Side-chain swaps in an antibody Fv against prefoldin subunit beta

The target was prefoldin subunit beta from Thermoplasma volcanium.

Target sequence: MVEPNISSYLQNQLKQAQELEENIEKIATQRYQLDLSLKEIEKTLQELNKIDDKTPVYRSIGSILYKVDDKKKLIDELEEQLELTKIRINTLDKQQKSLEEKYKELQAAIRERYNQDNKKGAVS

Starting Fv, with heavy (HC) and light (LC) chains each numbered sequentially: VH: EVQLVESGAEVKKPGSSVKVSCKASGYSSFFTIIHWVRQAPGQGLEWMGGILTLIGAAYYAQKFQGRVTITADESTSTAYMELSSLRSEDTAVYYCARGLKWESSLLDVWGQGTTVTVSS VL: QSALTQPASVSGSLGQSVTISCTGTSSDVGNLKGVSWYQQHPGKAPNLMIYETTRASGVSNRFSGSKSGNTASLTISGLQAEDEADYYCSSDASNFKAVFGGGTKLTVL

In silico complex, binder last:
């Protein structure tokens, strides 16, 4: 027989590796969405700093667009959101690196166990 | 989003071999089961084999045992299927498909198919 | 012979329902350990519709899957012209292997 031997223990390890990969993918997607938000906030702040106090600025809340009376307050809010977004990105980056390290460790363990299970030459 | 892109169409002579590639792209690192399924003109889907890409363990349908070799290169996220001793009845579209989990019948992403024509 | 038996063809009128069967015929698939359904339009790759009773992302709730004994069924309600296609079942087999049924051509009248 030529088929590889995949024990139930090894099958369970492979399932764990798949779950880690799925979690890594979820975190990467979340981080990408936050990176887009970060760039949008940065662009908004850049444009707000270019315009004079006479230029009307409007803000969207759902389907409603209303005039901003206090431009400095809006800038302060956006700067706070920018900082919070950076913190969230950094947290996700650390989580992703931790999961990737666990994945690499599990990968190595799976490969070692597979090679042991399919190794010839053990004396009975 | 994961996509599978297969190599281009091939025209082969009887007795030769063909090697079709299947490159995975998107967010996934390459831990899946990659399956190969073929379809002769006017015929149904036929499972040929699959590979656990992490460890390189390949499984084959009895019909193809000895003629098909399935491999994977994790560094390029690419799986390969090589079919040797080609005959006219091997003329078909060859699909790769991703098995997301251990449920081998659960193939959620398919390549576009590679047409292999075997003729003199 | 395929280890999964499907009718060669089924038909239904617009707005009606049809059911496509898939029956296990060998020891590897006799209890149907995991059944998927695929839709294939001419010239296209197969598209996963259902695994067991769970619809794939983006698949209309007009498609439903069920199983009784060694027979799985795909039911398509409210038939539309675009449902005309070939449909395949697939089942898990031992040792990470899979098997496909012979396919069913659905004609919408």
């Amino acid at each position: 027989m030529v088929e590889p031997n995949i024990s139930s223990y090894l099958q369970n390890q492979l399932k764990q590796a798949q779950e880690l990969e799925e979690n890594i993918e979820k975190i990467a997607t979340q981080r990408y969405q936050l990176d887009l938000s970060l760039k949008e906030i940065e662009k908004t702040l850049q444009e707000l700093n270019k315009i004079d106090d006479k230029t009307p600025v409007y803000r969207s809340i759902g389907s409603i667009l209303y005039k901003v009376d206090d431009k400095k307050k809006l800038i302060d809010e956006l700067e706070e959101q920018l900082e919070l977004t950076k913190i969230r990105i950094n947290t996700l980056d650390k989580q992703q690196k931790s999961l990737e390290e666990k994945y690499k460790e599990l990968q190595a363990a799976i490969r070692e166990r597979y090679n042991q299970d399919n190794k010839k030459g053990a004396v009975s | 989003e994961v996509q599978l892109v297969e190599s281009g169409a091939e025209v082969k002579k009887p007795g030769s071999s063909v090697k079709v590639s299947c490159k995975a792209s998107g967010y996934s690192s390459f831990f899946t089961i990659i399956h190969w399924v073929r379809q002769a003109p006017g015929q149904g889907l036929e499972w040929m084999g699959g590979i656990l890409t992490l460890i390189g363990a390949a499984y084959y349908a009895q019909k193809f045992q000895g003629r098909v070799t399935i491999t994977a290169d994790e560094s390029t996220s690419t799986a390969y299927m090589e079919l040797s001793s080609l005959r006219s009845e091997d003329t078909a579209v060859y699909y790769c498909a991703r098995g997301l989990k251990w449920e081998s019948s659960l193939l959620d992403v398919w390549g576009q198919g590679t047409t292999v024509t075997v003729s003199s | 012979q395929s280890a999964l038996t499907q009718p060669a063809s089924v038909s239904g009128s617009l707005g009606q329902s049809v059911t496509i069967s898939c029956t296990g015929t060998s020891s590897d698939v006799g209890n149907l350990k995991g059944v998927s359904w695929y839709q294939q339009h001419p010239g296209k790759a197969p598209n996963l519709m259902i695994y067991e009773t769970t619809r794939a992302s983006g698949v209309s709730n007009r498609f439903s899957g069920s199983k009784s004994g060694n027979t799985a069924s795909l039911t398509i309600s409210g038939l539309q012209a675009e449902d005309e296609a070939d449909y395949y079942c697939s089942s898990d087999a031992s040792n990470f292997k899979a098997v496909f049924g012979g396919g069913t051509k659905l004609t919408v009248l």

All structures and outcomes described here were predicted by computation, and none was measured in an experiment.

Variant 1 combined HC Y59->F + HC W102->I + LC F96->S. In the starting design, HC Y59 lay against target E3 and P4 and hydrogen-bonded to the P4 backbone, HC W102 covered target L14 and K15, and LC F96 met target I6 and Q11. The set was expected to hurt, so the starting design remained the parent. No reliable pose emerged. Losing two aromatic rings and a hydroxyl may have removed useful contact, but no single swap could be blamed.

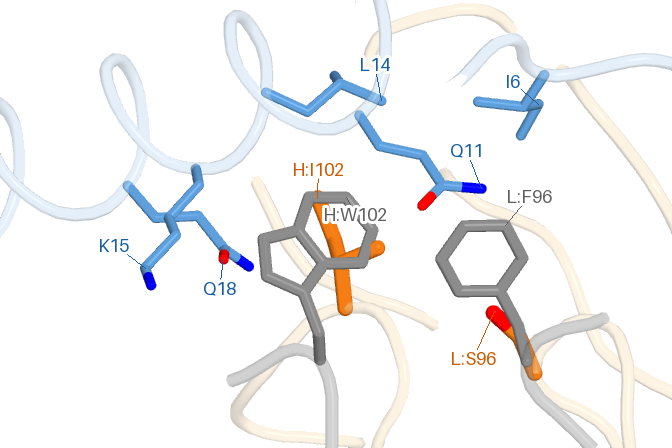
HC W102->I and LC F96->S are shown near target I6, Q11, L14 and K15, with old side chains gray, new ones orange and target residues blue. Throughout, dashed lines are the polar contacts of just the one model drawn; some don't hold up in repeat predictions, and the text doesn't count them.

Variant 2 carried HC S29->N + HC I55->Y. The serine had grazed target E21, while the isoleucine had rested on target R111 and Y114. This pair was expected to hurt badly and was dropped. The binder could not be placed with confidence. Tyrosine may have been too bulky beside the target helix, although the asparagine could also have contributed.

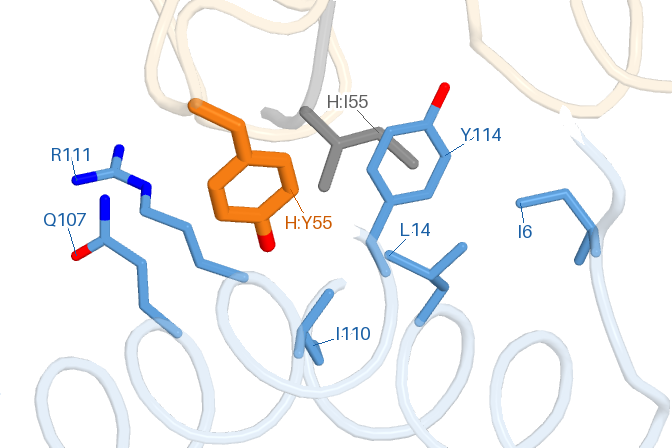
HC I55->Y is shown with target I110, R111 and Y114.

Variant 3 made the single swap HC I55->L, again at the CDR-H2 residue lying against target R111 and Y114. It was expected to help and became the parent. Leucine kept both contacts and added target I110, while LC F96 lost its packing against target Q11. Since the two side chains are equal in size, the gain probably came from shape: branching farther from the backbone may have let leucine fit this largely nonpolar patch better.

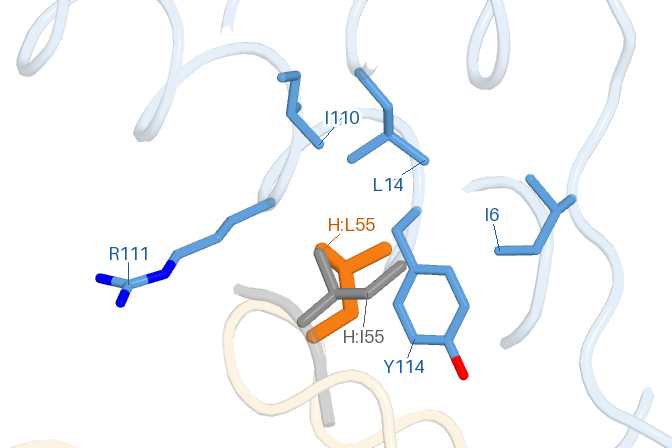
HC I55->L is shown with target I110, R111 and Y114.

Variant 4 introduced HC K101->R in CDR-H3, where the lysine had only brushed target Q18. The swap was expected to hurt slightly and was not kept. Arginine hydrogen-bonded to the backbone of target Q11 and L14 and lay along L14 and K15. Among other shifts, HC L52 lost target L14 and HC L54 lost target Q107, so the new bonds may have come at the expense of packing elsewhere.

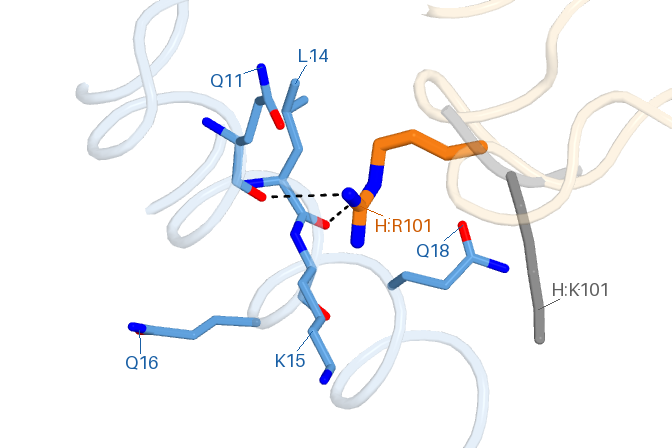
HC K101->R appears beside target Q11, L14, K15 and Q18.

Variant 5 paired HC K101->R + LC N95->P. The lysine had marginal contact with target Q18, and the asparagine had no consistent partner. Little change was expected, and the parent stood. This time arginine leaned on target Q18 and formed a salt bridge with target E21, while proline skimmed target Q11. The differing arginine placements suggested that it had no single preferred site.

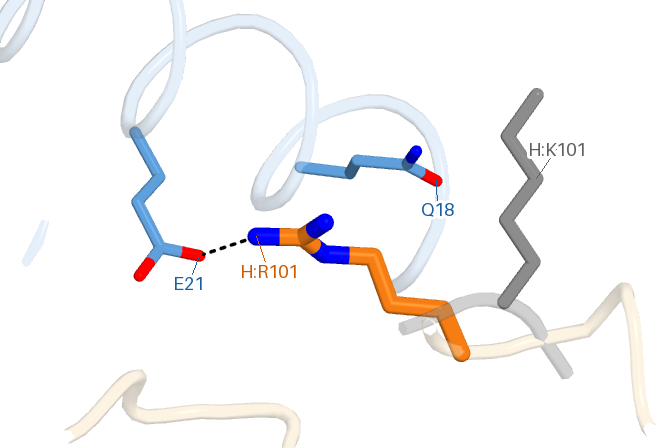
HC K101->R appears beside target Q18 and E21.

In variant 6, HC A57->Y replaced an alanine that sat against target P4 and Y114. It was expected to hurt severely and was discarded. Tyrosine hydrogen-bonded to target E3 and touched E3, P4 and I6, but the binder shifted and HC F31 came away from target L14 and Q18. The ring probably could not fit where the methyl group had been without displacing the rest of the interface.

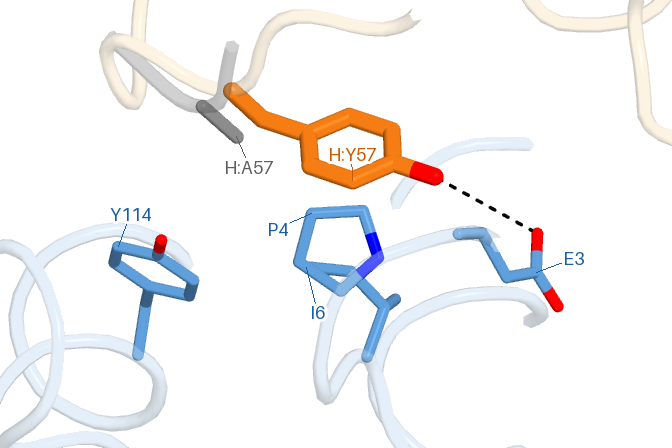
HC A57->Y is drawn with target E3, P4, I6 and Y114.

Variant 7 tested HC F31->V in CDR-H1, removing a ring that had contacted target L14 and Q18. The swap was expected neither to help nor to hurt, leaving the parent in place. Valine made only glancing contacts with target L14, A17, Q18, E21 and Y103, which suggested that a large side chain was dispensable here.

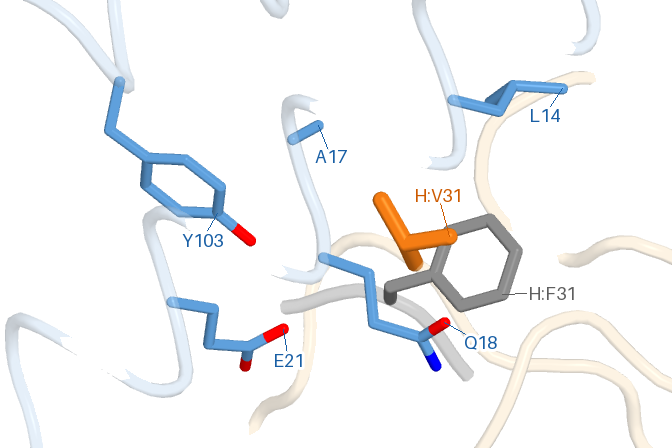
HC F31->V is drawn with target L14, A17, Q18, E21 and Y103.

Variant 8 comprised HC L54->I + HC A58->V + HC Y59->V. The leucine had contacted target Q107 and R111, with a hydrogen bond from its backbone to R111. The alanine had just reached target P4, and the tyrosine had covered target E3 and P4 and bonded to the P4 backbone. Together the swaps were expected to hurt greatly, and none was retained. No dependable pose was obtained. Three beta-branched residues might have distorted CDR-H2, or the missing tyrosine might have mattered most.

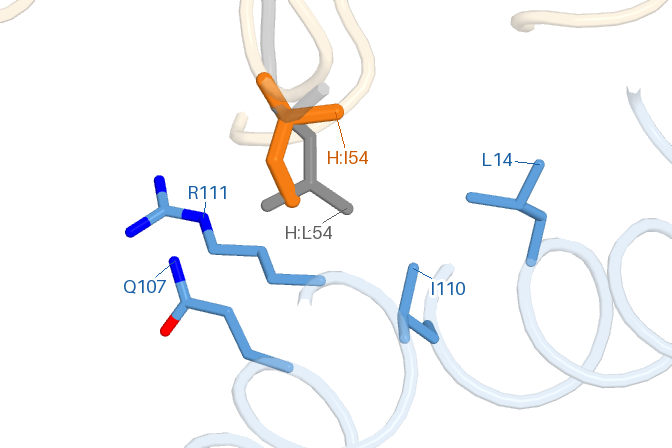
HC L54->I is shown near target Q107, I110 and R111.

Variant 9 joined HC T32->Y + HC L100->P. The threonine had no stable contact, whereas the leucine backbone hydrogen-bonded to target Q18. The expected effect was negligible, and the parent stayed. Tyrosine found no steady partner, and proline, which lacks a backbone NH, only grazed Q18. The HC W102 backbone gained a bond to that glutamine, possibly compensating. HC Y59 also lost its bond to target P4 without evident cost.

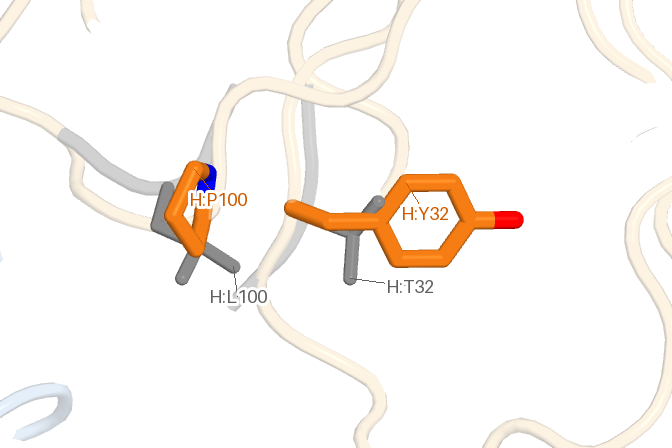
HC T32->Y and HC L100->P are shown, with no target residue near enough to draw.

Variant 10 contained HC T32->Y + HC E103->D, at two positions without persistent target contact. No real difference was expected, so the pair was set aside. Tyrosine brushed target E21, and aspartate formed a salt bridge with target K15. Exposed salt bridges often yield little because water competes for the charges, and a new approach of HC E1 to the like-charged target E25 may have offset any benefit.

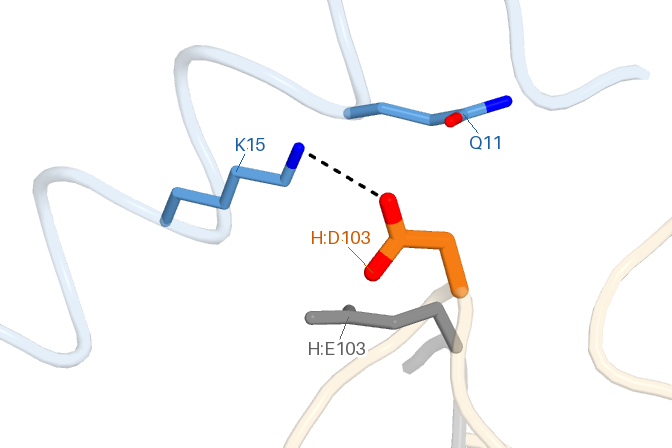
HC E103->D is shown near target Q11 and K15.

Variant 11 made HC L100->S, at the residue whose backbone bonded to target Q18. It was expected to be neutral and was not adopted. Serine scarcely reached Q18, while HC Y27 gained hydrogen bonds to the backbone of target E21 and E25. The leucine side chain apparently contributed little.

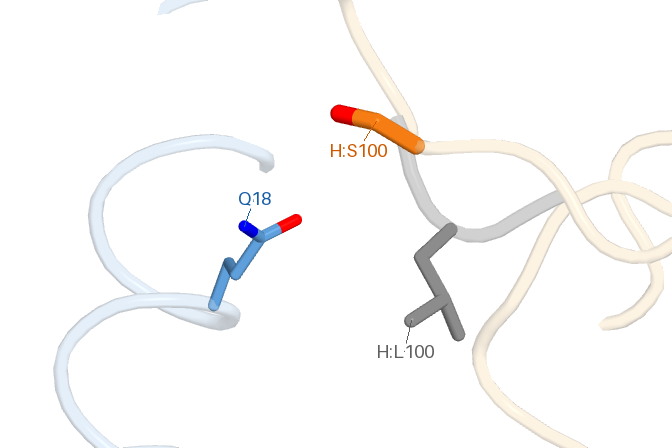
HC L100->S appears with target Q18.

In variant 12, HC S29->K replaced a serine that, in this parent, hydrogen-bonded to target E21. The swap was expected to leave binding much the same, and the parent was retained. Lysine lay against E21, bonded to it through its own backbone and formed a salt bridge with target E25. The charge suited this acidic stretch, but lost packing elsewhere, including HC L55 on target I110, may have cancelled the gain.

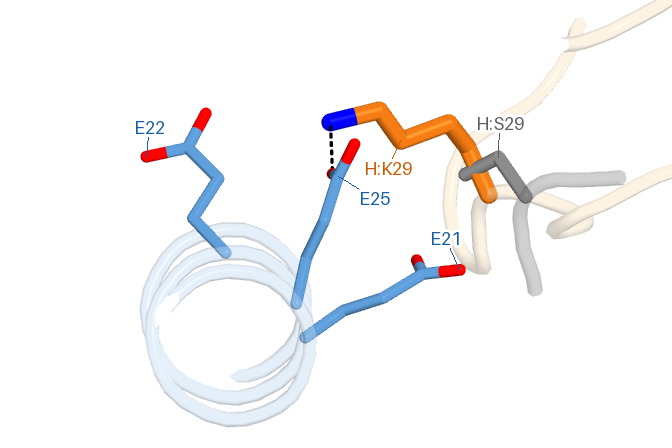
HC S29->K appears with target E21, E22 and E25.

Variant 13 brought together HC F31->V + HC T32->Y + HC W102->F. In the parent, the phenylalanine touched target L14 and Q18, the threonine had no regular partner, and the tryptophan lay on target I6 and Q11. The combination was expected to help slightly and became the parent. Valine contacted L14 and Q18 and bonded to Q18 through its backbone, while tyrosine remained unengaged. HC F102 settled on target L14 and K15, and LC F96 regained target Q11. The smaller ring may have left room for LC F96, though that swap was never tested alone.

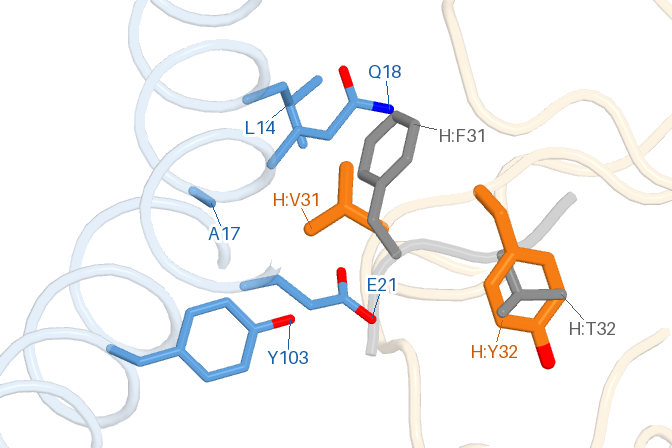
HC F31->V and HC T32->Y are drawn with target L14, A17, Q18 and E21.

Variant 14 carried HC L100->G + LC F96->Y. The leucine backbone had bonded to target Q18, and the phenylalanine had rested on target I6 and Q11. Neither benefit nor harm was expected, and the parent was unchanged. Tyrosine kept the ring contacts and added hydrogen bonds to Q11 and the I6 backbone, while glycine hardly met Q18. Losses elsewhere, including HC A57 on target Y114, perhaps balanced the new bonds.

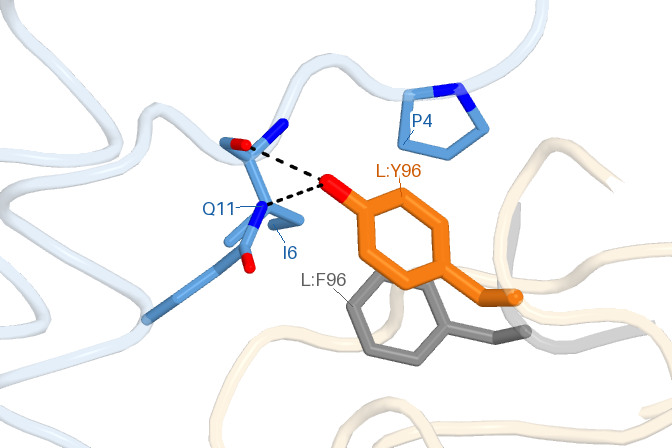
LC F96->Y is drawn with target P4, I6 and Q11.

Variant 15 combined HC F30->P + HC L106->G. The phenylalanine had leaned on target Y103 and bonded through its backbone to target E21, while the leucine had no lasting target contact. The pair was expected to help slightly and was carried forward. Proline only brushed target Y103 and Q107, and glycine made no steady contact. Elsewhere, HC Y32 reached target Q18, HC L54 gained packing on target R111, and HC F102 replaced HC L100 in forming a backbone bond to Q18. The swapped residues' own contacts did not explain the gain, which may have reflected altered loop shapes.

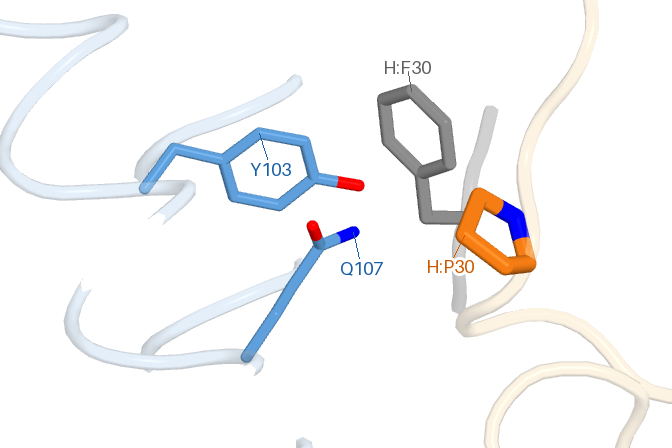
HC F30->P is shown beside target Y103 and Q107.

The best design was variant 15, which differed from the start by HC F30->P + HC F31->V + HC T32->Y + HC I55->L + HC W102->F + HC L106->G. Together these swaps were expected to help greatly, although the interface was predicted with only moderate confidence.

Final sequence: VH: EVQLVESGAEVKKPGSSVKVSCKASGYSSPVYIIHWVRQAPGQGLEWMGGILTLLGAAYYAQKFQGRVTITADESTSTAYMELSSLRSEDTAVYYCARGLKFESSGLDVWGQGTTVTVSS VL: QSALTQPASVSGSLGQSVTISCTGTSSDVGNLKGVSWYQQHPGKAPNLMIYETTRASGVSNRFSGSKSGNTASLTISGLQAEDEADYYCSSDASNFKAVFGGGTKLTVL

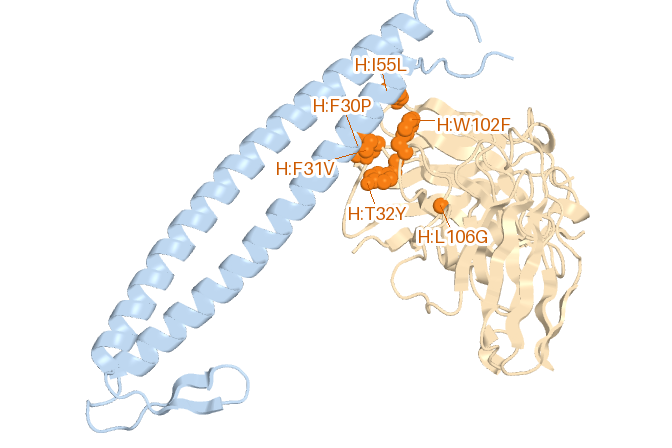
The whole final complex is shown with the target pale blue, the binder pale orange and side chains that differ from the start as orange spheres.

Overall, the predictions favored leucines at HC 54 and HC 55 against the target helix bearing Q107, I110, R111 and Y114, with HC I55->L the only swap expected to help on its own. Beside target P4, they favored a small residue at HC 57 and retained tyrosine at HC 59. Hydrophobic HC L52 and aromatic rings at HC 102 and LC 96 covered target I6, Q11 and L14, while HC V31 and HC Y32 met target Q18. Around this packing, HC Y27 and HC S29 hydrogen-bonded to target E21, and HC E74, HC K101 and LC K97 paired with target R111, E22 and E3, respectively. HC 100 tolerated varied side chains.

The predictions disfavored a bulky ring at HC 57 and, on weaker evidence from combined swaps, tyrosine at HC 55, added beta-branching in CDR-H2, and loss of the rings at HC 59, HC 102 and LC 96. Extra hydrogen bonds or salt bridges generally brought no predicted benefit when packing was lost elsewhere.